The target is a HEAT repeat protein from Catenibacillus scindens.

Target sequence: MSKLDKVQKVVHKGKVHELVKLTQDKEEEIRMAAVSGLGEVGGDDGFNALIALLESEDEEIKIAAVKALAIVNNDHAETHLRYLMEHDSNPKIQEAIRKSLSILSKSSH

Starting nanobody (VHH), numbered sequentially along the chain: DVQLVESGGGLVQPGGSLRLSCAASESISRMSAMAWYRQGPGEQRELVAVIILEDYAIYADSVKGRFTISRDNAKNMVYLLMSNLRPEDTAVYYCNRLQSKPWGQGTQVTVSS

The predicted pose of the binder on its target:
């Protein structure tokens, strides 16, 4: 529990490089919180970090990055998600992408 | 400064269920982590559950299998569904963004026969 507080402090300070390191933490809870934090921090650095995580060999990290792209405020998120949908046949990834695209289409348009 | 207002507490018998609600004053869609805490009499506030992103939930060991955290971003709501309640769950429950001040008033849950 105290490690989650640490991650949230890193998010509030906007330290993208620290969050990227935390995406490789030994504890799944910390990895998930770090990926989520990249989405909350956003900006070019947060967005680019999430795009890099779409190439992860770790299925759970990839799914988390797909979900975080739905909350990052970046106009290019949909384009990257559609590209991944066309090039990754994993059903779990496909379903996560569909959900994220649905969220993005509902954001105040 | 997001204001979070907790509700749904009450008096319940052991084994009963309650659903707590947390209403946010602003959109929570970009808030990556939302949490429930609780504080029993004379105790420190402790983390009960966290929801990360849309649906990744983390629970304290004492509530695993009995509590479910969820969020509805369209309604700006966070929920805690509590089942199989026990006297040790008696506390004031708070909704928060992981140790963000200020804390709300909380909602009292009392489990007593």
């Amino acid at each position: 529990m105290s490690k989650l507080d640490k991650v949230q402090k890193v998010v509030h300070k906007g330290k993208v490089h620290e969050l990227v390191k935390l995406t490789q933490d030994k504890e799944e809870e910390i990895r998930m919180a770090a990926v989520s934090g990249l989405g909350e921090v956003g900006g070019d650095d947060g967005f680019n970090a999430l795009i890099a995580l779409l190439e992860s060999e770790d299925e759970e990290i990839k799914i988390a990055a797909v979900k975080a792209l739905a909350i990052v405020n970046n106009d290019h998120a949909e384009t990257h998600l559609r590209y991944l949908m066309e090039h990754d046949s994993n059903p779990k990834i496909q379903e996560a992408i569909r959900k994220s695209l649905s969220i993005l289409s509902k954001s105040s348009h | 400064d997001v204001q979070l207002v907790e509700s749904g507490g009450g008096l319940v018998q052991p084994g009963g269920s309650l659903r707590l609600s947390c209403a946010a004053s602003e959109s929570i869609s970009r808030m990556s982590a939302m949490a429930w805490y609780r504080q029993g009499p004379g105790e420190q506030r402790e983390l009960v559950a966290v929801i990360i992103l849309e649906d990744y939930a983390i629970y304290a060991d004492s509530v695993k299998g009995r509590f479910t955290i969820s969020r509805d971003n369209a309604k700006n709501m966070v929920y805690l569904l509590m089942s199989n309640l026990r006297p040790e769950d008696t506390a004031v429950y708070y909704c928060n963004r992981l140790q963000s001040k200020p804390w709300g008033q909380g909602t009292q849950v009392t489990v007593s026969s």

All structures and binding outcomes described here were computed, and none was measured.

## Candidate 1

Tyr56Asn/Arg97Tyr ranked worse than the starting design. Tyr56, in CDR2, had rested against the target's Glu28 and Met32, while Arg97, in CDR3, formed a salt bridge with its Glu40. The variant could not be placed reliably on the target. Losing either the aromatic surface or the positive charge might have been responsible.

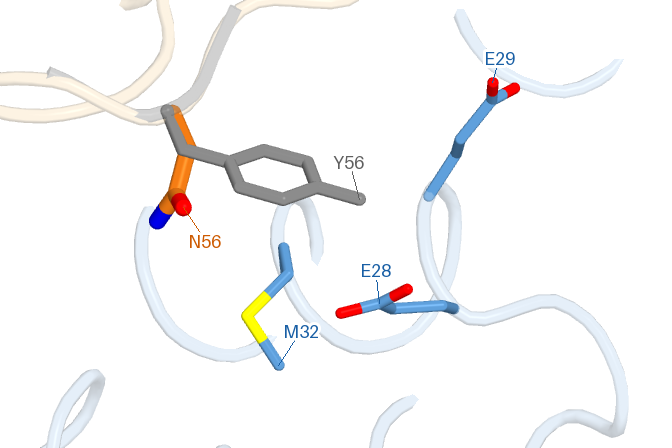
Tyr56Asn overlaid on the earlier pose near target Glu28, Glu29 and Met32, with the old side chain gray, the new one orange and target residues blue. These views use one predicted model apiece and draw its polar contacts as dashes; the text follows the consensus of the predictions, so the two can differ.

## Candidate 2

Arg30Asn, in CDR1, also underperformed the starting design in silico. The arginine had hydrogen-bonded to the target backbone at Glu40 and Ile71 and lain against Asn73. With the shorter asparagine, no dependable binding mode emerged, suggesting that the starting arrangement relied on arginine's reach.

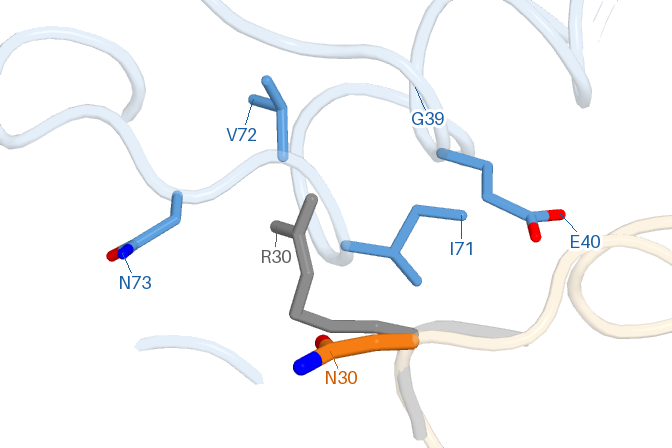
Arg30Asn overlaid on the earlier pose near target Glu40, Ile71 and Asn73.

## Candidate 3

Predicted binding was reduced by Arg30Leu/Leu53Tyr. Leucine could not supply the side-chain hydrogen bonds of Arg30, and tyrosine added bulk in CDR2 where Leu53 had met the target's Ser36. The modelled placement became uncertain, and the starting design remained the running best.

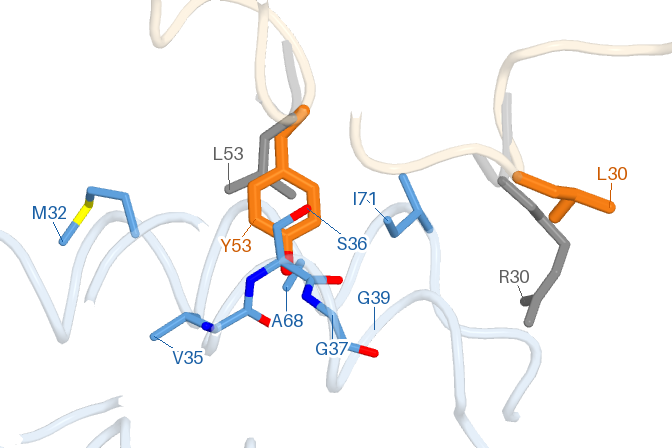
Arg30Leu/Leu53Tyr overlaid on the earlier pose near target Met32, Ser36, Gly39 and Ile71.

## Candidate 4

Ser32Leu/Ala33Asn, both in CDR1, ranked far better and became the running best. Ser32 had touched the target's Ser36 and hydrogen-bonded to Glu40; Leu32 instead lay against its Ile71. Position 33 had only grazed target Gln8 and Glu40, and as asparagine it still only grazed Glu40.

The nanobody shifted on the target. Arg30 exchanged its bonds to the target backbone for one to Ser107, and Arg97 lost its salt bridge. Framework Leu47 gained contact with target Leu4, as did CDR2 Ile52 with target Ser36. Better nonpolar packing may have outweighed the lost polar bonds, although neither substitution was tested alone.

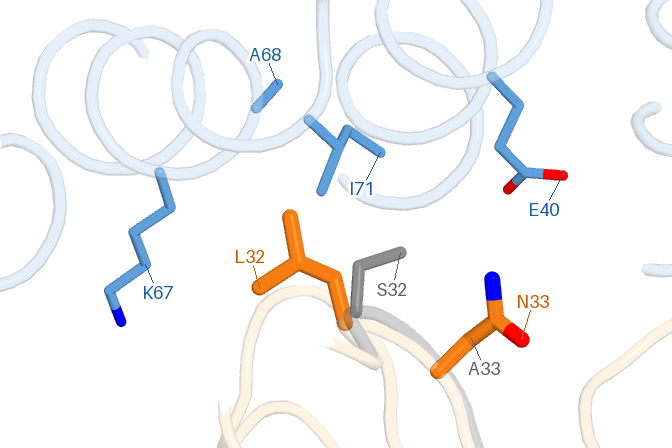
Ser32Leu/Ala33Asn near target Glu40, Lys67, Ala68 and Ile71, with the old binder overlaid on the new pose.

## Candidate 5

With Leu53Arg, predicted affinity was much lower than for the running best. In the shifted pose, Leu53 nestled among the target's helical residues Met32, Ser36, Ala64, Lys67 and Ala68. The arginine variant had no well-defined placement. This largely nonpolar site probably suited a compact hydrophobe better than a long, positively charged side chain beside Lys67.

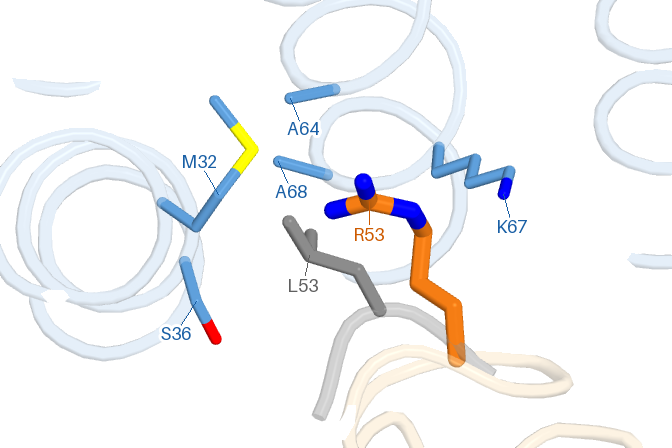
Leu53Arg overlaid on the earlier pose among target Met32, Ser36, Ala64, Lys67 and Ala68.

## Candidate 6

Tyr56Leu was expected to be a much weaker binder. The tyrosine had covered the target's Glu28, Glu29 and Met32, and the complex became uncertain without it. Hydrophobicity alone seemed insufficient here: a flat ring can lie across methionine and glutamate carbons while offering a hydroxyl to the acidic groups.

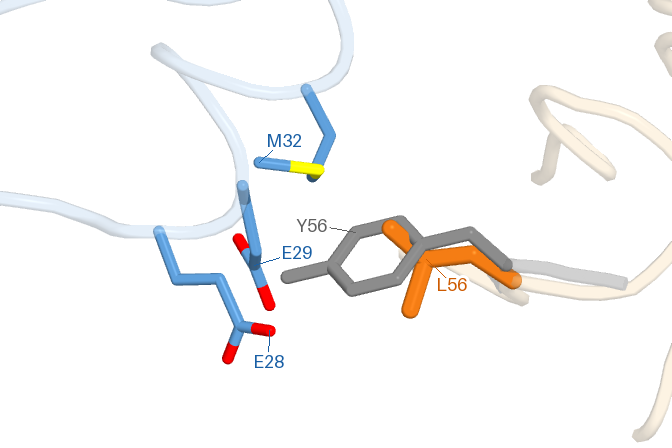
Tyr56Leu beside target Glu28, Glu29 and Met32.

## Candidate 7

Asp55Ser/Tyr56Ala ranked far worse than the running best. The CDR2 residue Asp55 had formed a salt bridge with the target's Lys67, which neutral serine could not reproduce, and alanine removed the neighboring ring. No reliable pose was found. Losing Tyr56 might have been enough, so the value of the salt bridge remained unclear.

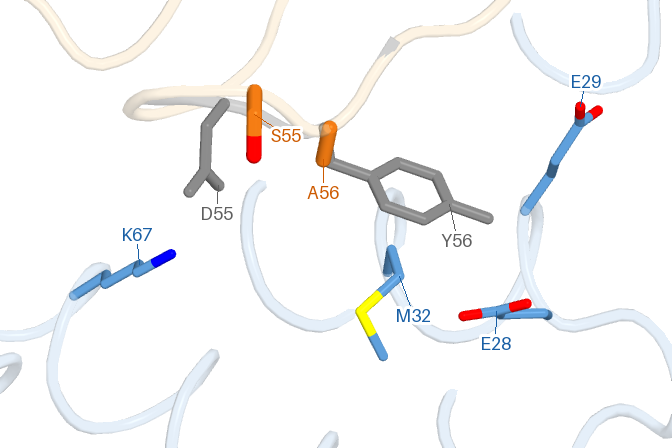
Asp55Ser/Tyr56Ala overlaid on the earlier pose near target Glu28, Glu29, Met32 and Lys67.

## Candidate 8

Ser29Gly/Tyr56Arg/Leu98Ile underperformed by a wide margin in silico. Ser29, in CDR1, had made no consistent contact, whereas Leu98, in CDR3, had leaned on the target's Leu4 and Gln8. Arginine at 56 might in principle have paired with target Glu28 or Glu29, but the variant's placement was unresolved, and the substitutions' effects could not be separated.

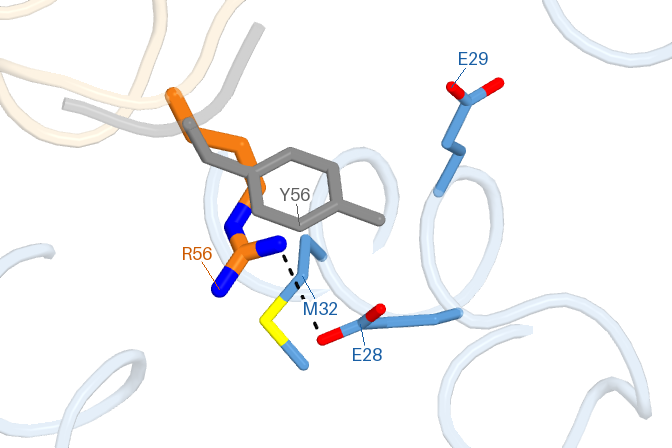
Tyr56Arg beside target Glu28, Glu29 and Met32.

## Candidate 9

For Ile52Phe/Leu53Asn/Ile58Thr, all in CDR2, predicted binding was sharply reduced. Ile52 had fitted against the target's Met32, Ala33 and Ser36, Leu53 had occupied the adjoining patch, and Ile58 had met target Glu29. The variant lacked a trustworthy pose. Enlarging one aliphatic side chain and making the others polar plausibly spoiled a close fit.

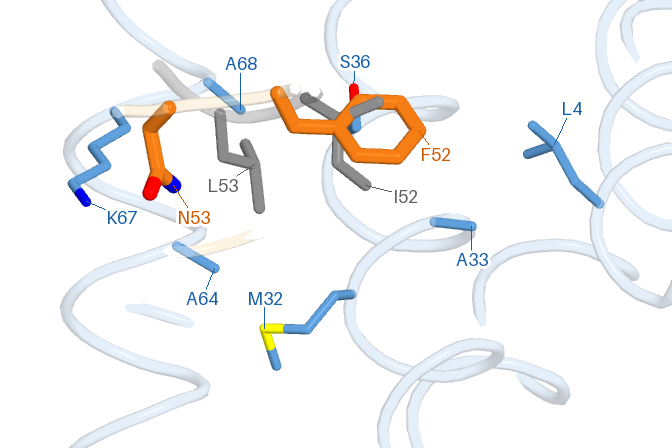
Ile52Phe/Leu53Asn overlaid on the earlier pose near target Met32, Ala33, Ser36 and Ala68.

## Candidate 10

Leu53Val/Tyr56Val/Ala57Tyr ranked far below the running best. The valines offered less surface to either side of the target's Met32, while the new tyrosine replaced a CDR2 residue with no lasting contact. The binding mode was left uncertain; a ring at 57 apparently could not make up for the shortened side chains.

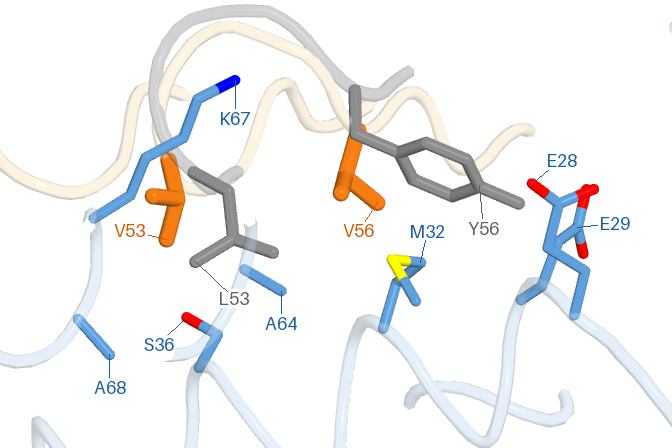
Leu53Val/Tyr56Val overlaid on the earlier pose near target Glu28, Met32, Ser36 and Ala68.

## Candidate 11

Predicted affinity was far lower with Asp55Gly/Tyr56Met/Ile58Val. These substitutions removed the charge facing target Lys67, made the ring over Met32 a flexible chain, and trimmed the side chain touching Glu29. The variant could not be positioned with confidence, and any of these losses might have contributed.

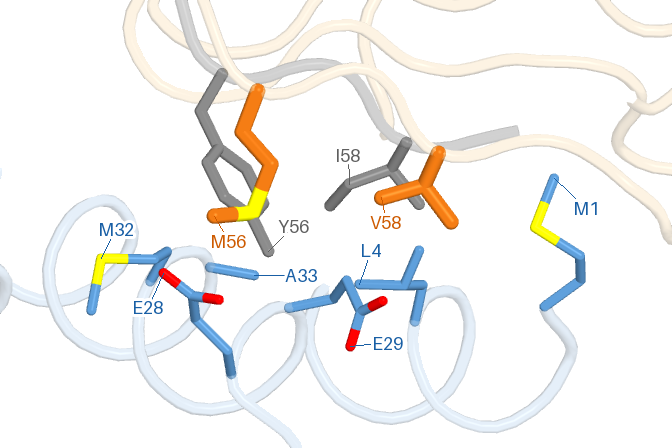
Tyr56Met/Ile58Val near target Leu4, Glu28, Glu29 and Met32.

## Candidate 12

Gln99Ser, in CDR3, strongly outperformed the running best in silico and replaced it. Glutamine had only brushed the target's Gln8 and His12, whereas serine hydrogen-bonded to Gln8. In CDR1, Leu32 gained contact with target Ala68, and Arg30 lost its bond to Ser107. The smaller polar side chain probably let CDR3 settle more comfortably against the target's first helix.

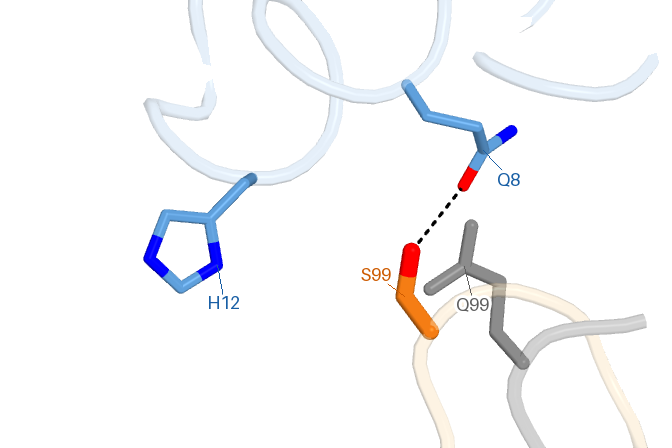
Gln99Ser beside target Gln8 and His12.

## Candidate 13

Ile52Thr/Leu53Trp was expected to bind much more weakly than the new running best. Threonine brought polarity to the contact with target Met32, Ala33 and Ser36, while tryptophan was perhaps too large for the leucine's place by Ala64 and Ala68. No clear docking arrangement emerged to distinguish these explanations.

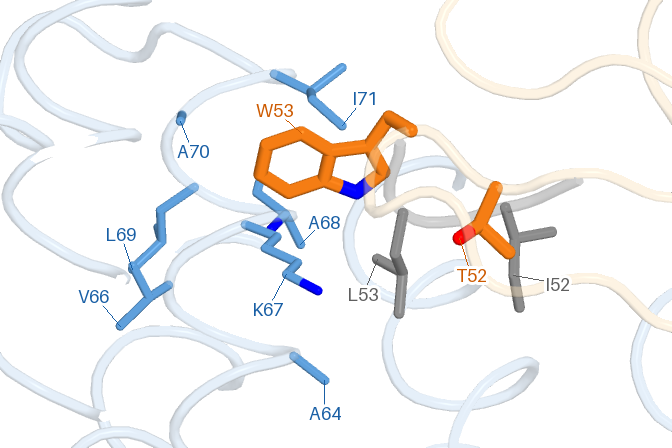
Ile52Thr/Leu53Trp overlaid on the earlier pose near target Ala64, Lys67, Ala68 and Ile71.

## Candidate 14

Leu32Ile left predicted binding essentially unchanged and was not carried forward. Isoleucine kept leucine's contacts with the target's Gly39, Ala68 and Ile71, exchanging Glu40 for Ser36. Elsewhere, the nanobody's Ala60 met target Met1, and Ile52 lost touch with target Ala33. The site seemed to accept either branching pattern in a hydrophobe of this size.

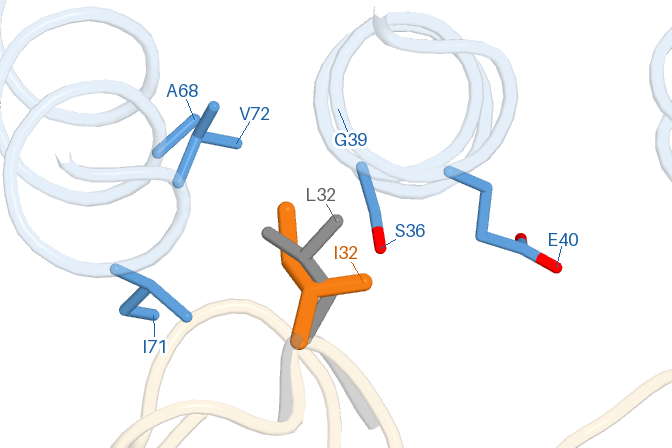
Leu32Ile among target Ser36, Gly39, Glu40, Ala68 and Ile71.

## Candidate 15

Ile52Leu/Leu53Asn/Glu54Leu ranked far worse than the running best. Leu52 preserved the isoleucine's contacts, but the pose shifted. Asn53 hydrogen-bonded to the target's Ser36 and touched Ile71. Leu54, replacing a CDR2 glutamate that had only skimmed Ile71, took over much of the former Leu53 site, including target Ala64, Lys67 and Ala68.

In CDR1, Asn33 gained a bond to target Ser36, but Leu32 lost contact with Gly39, Glu40 and Ala68. The added hydrogen bonds apparently did not repay that lost packing.

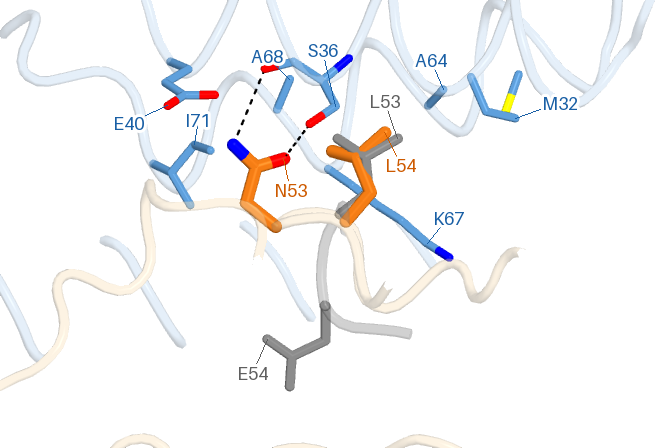
Leu53Asn/Glu54Leu near target Ser36, Ala64, Lys67, Ala68 and Ile71.

## Candidate 16

Predicted binding was improved by Arg30Asn/Asn33Ser/Ser100Gly, which became the running best. Arg30 had by now kept only a faint contact with the target's Ile71, whereas Asn30 hydrogen-bonded to its backbone. Ser33 retained a bond to target Glu40 that Asn33 had acquired. In CDR3, Gly100 lightly touched target His12, where serine had made no persistent contact.

Leu32 and Leu53 gained backbone hydrogen bonds to target Ser36 and Lys67, respectively, and framework Tyr37 met Gln8, although Leu53 left Met32. No single substitution could be credited. Arg30Asn had ranked worse in the starting design, so its effect probably depended on the pose and the accompanying changes.

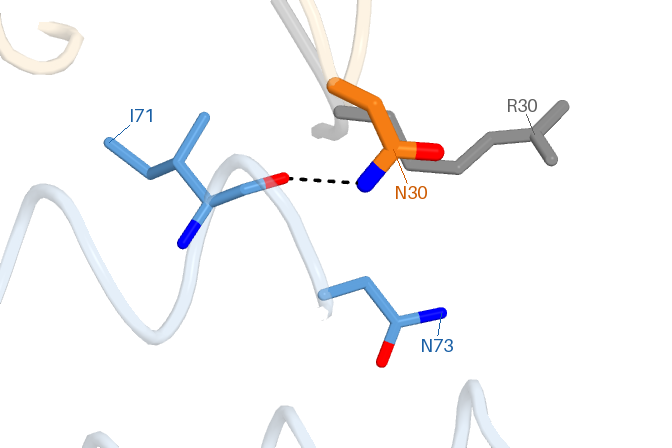
Arg30Asn beside target Ile71 and Asn73.

## Candidate 17

Asn30Gly/Ser33Ala/Asp55Glu greatly underperformed the running best in silico. Gly30 lost the bond to the target's Ile71 backbone, and Ala33 lost the bond to Glu40, only brushing Ser36. Glu55 kept the negative charge but not the salt bridge to Lys67, suggesting that length or positioning also mattered. Leu32 traded its backbone bond to target Ser36 for simple packing and lost Gly39 and Val72. These combined losses plausibly explained the decline.

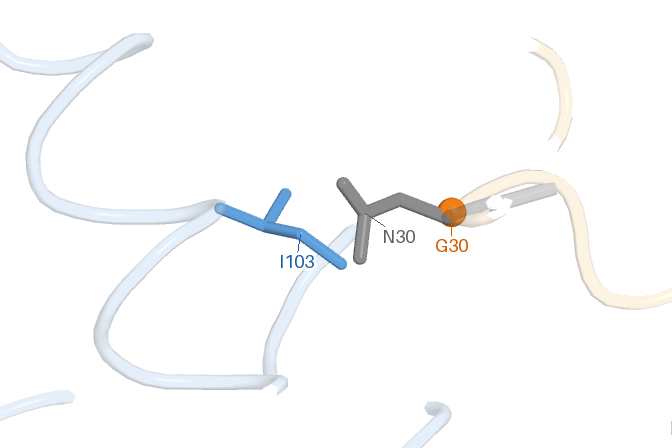
Asn30Gly with target Ile103, the old binder overlaid on the new pose.

## Candidate 18

Asp55Val/Tyr56Gly was expected to be a far weaker binder than the running best. Valine could not pair with the target's Lys67. Glycine removed a tyrosine that covered target Glu28, Glu29 and Met32 and now also hydrogen-bonded to Glu28. The complex could not be modelled reliably, consistent with the other replacements of Tyr56.

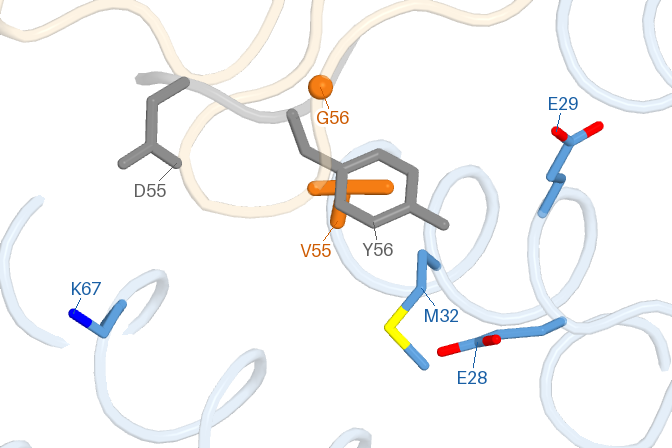
Asp55Val/Tyr56Gly near target Glu28, Glu29, Met32 and Lys67.

## The resulting design

Candidate 16 was the best overall. It ranked far better than the start, had a confidently predicted interface, and carried Arg30Asn/Ser32Leu/Ala33Ser/Gln99Ser/Ser100Gly.

Final sequence: DVQLVESGGGLVQPGGSLRLSCAASESISNMLSMAWYRQGPGEQRELVAVIILEDYAIYADSVKGRFTISRDNAKNMVYLLMSNLRPEDTAVYYCNRLSGKPWGQGTQVTVSS

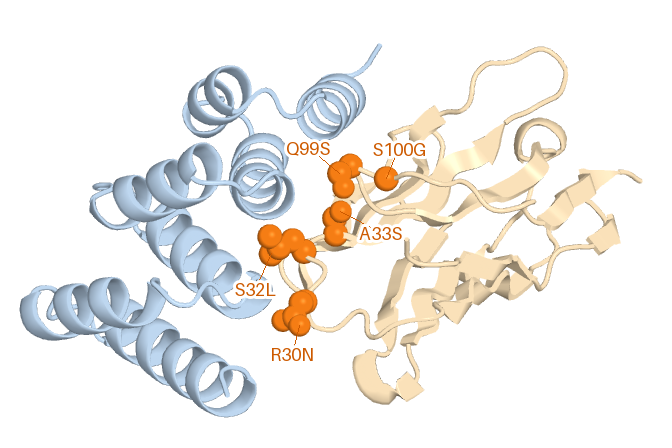
The whole final complex, with the target pale blue, the binder pale orange and side chains differing from the start as orange spheres.

## What the predictions favored

In CDR1, the predictions favored leucine or isoleucine at 32, against the target's Gly39, Ala68 and Ile71. The best design flanked it with small hydrogen-bond donors: Asn30 for the target's Ile71 backbone and Ser33 for Glu40.

In CDR3, they favored serine over glutamine at 99. In the final model, Ser99 hydrogen-bonded to target His12 and Glu40, while Leu98 lay against Gln8 and Val11 and made backbone bonds to Gln8 and Glu40. The nanobody's Tyr37, Leu47 and Lys101 added contacts along the target's first helix, and its framework Lys64 paired with target Glu29. Of these supporting residues, none was varied.

In CDR2, the predictions favored keeping the original side chains: aliphatic Ile52 and Leu53 on the helical surface around target Ala33, Ser36 and Ala68; acidic Asp55 facing Lys67; aromatic Tyr56 over Glu28, Glu29 and Met32; and Ile58 against Leu4 and Glu29. The evidence was clearest for Leu53 and Tyr56, the only ones replaced singly. The changes to avoid, on these predictions, were removing the ring at 56, putting charge, polarity or extra bulk at 53, and adding polar bonds at the expense of the packing around Leu32.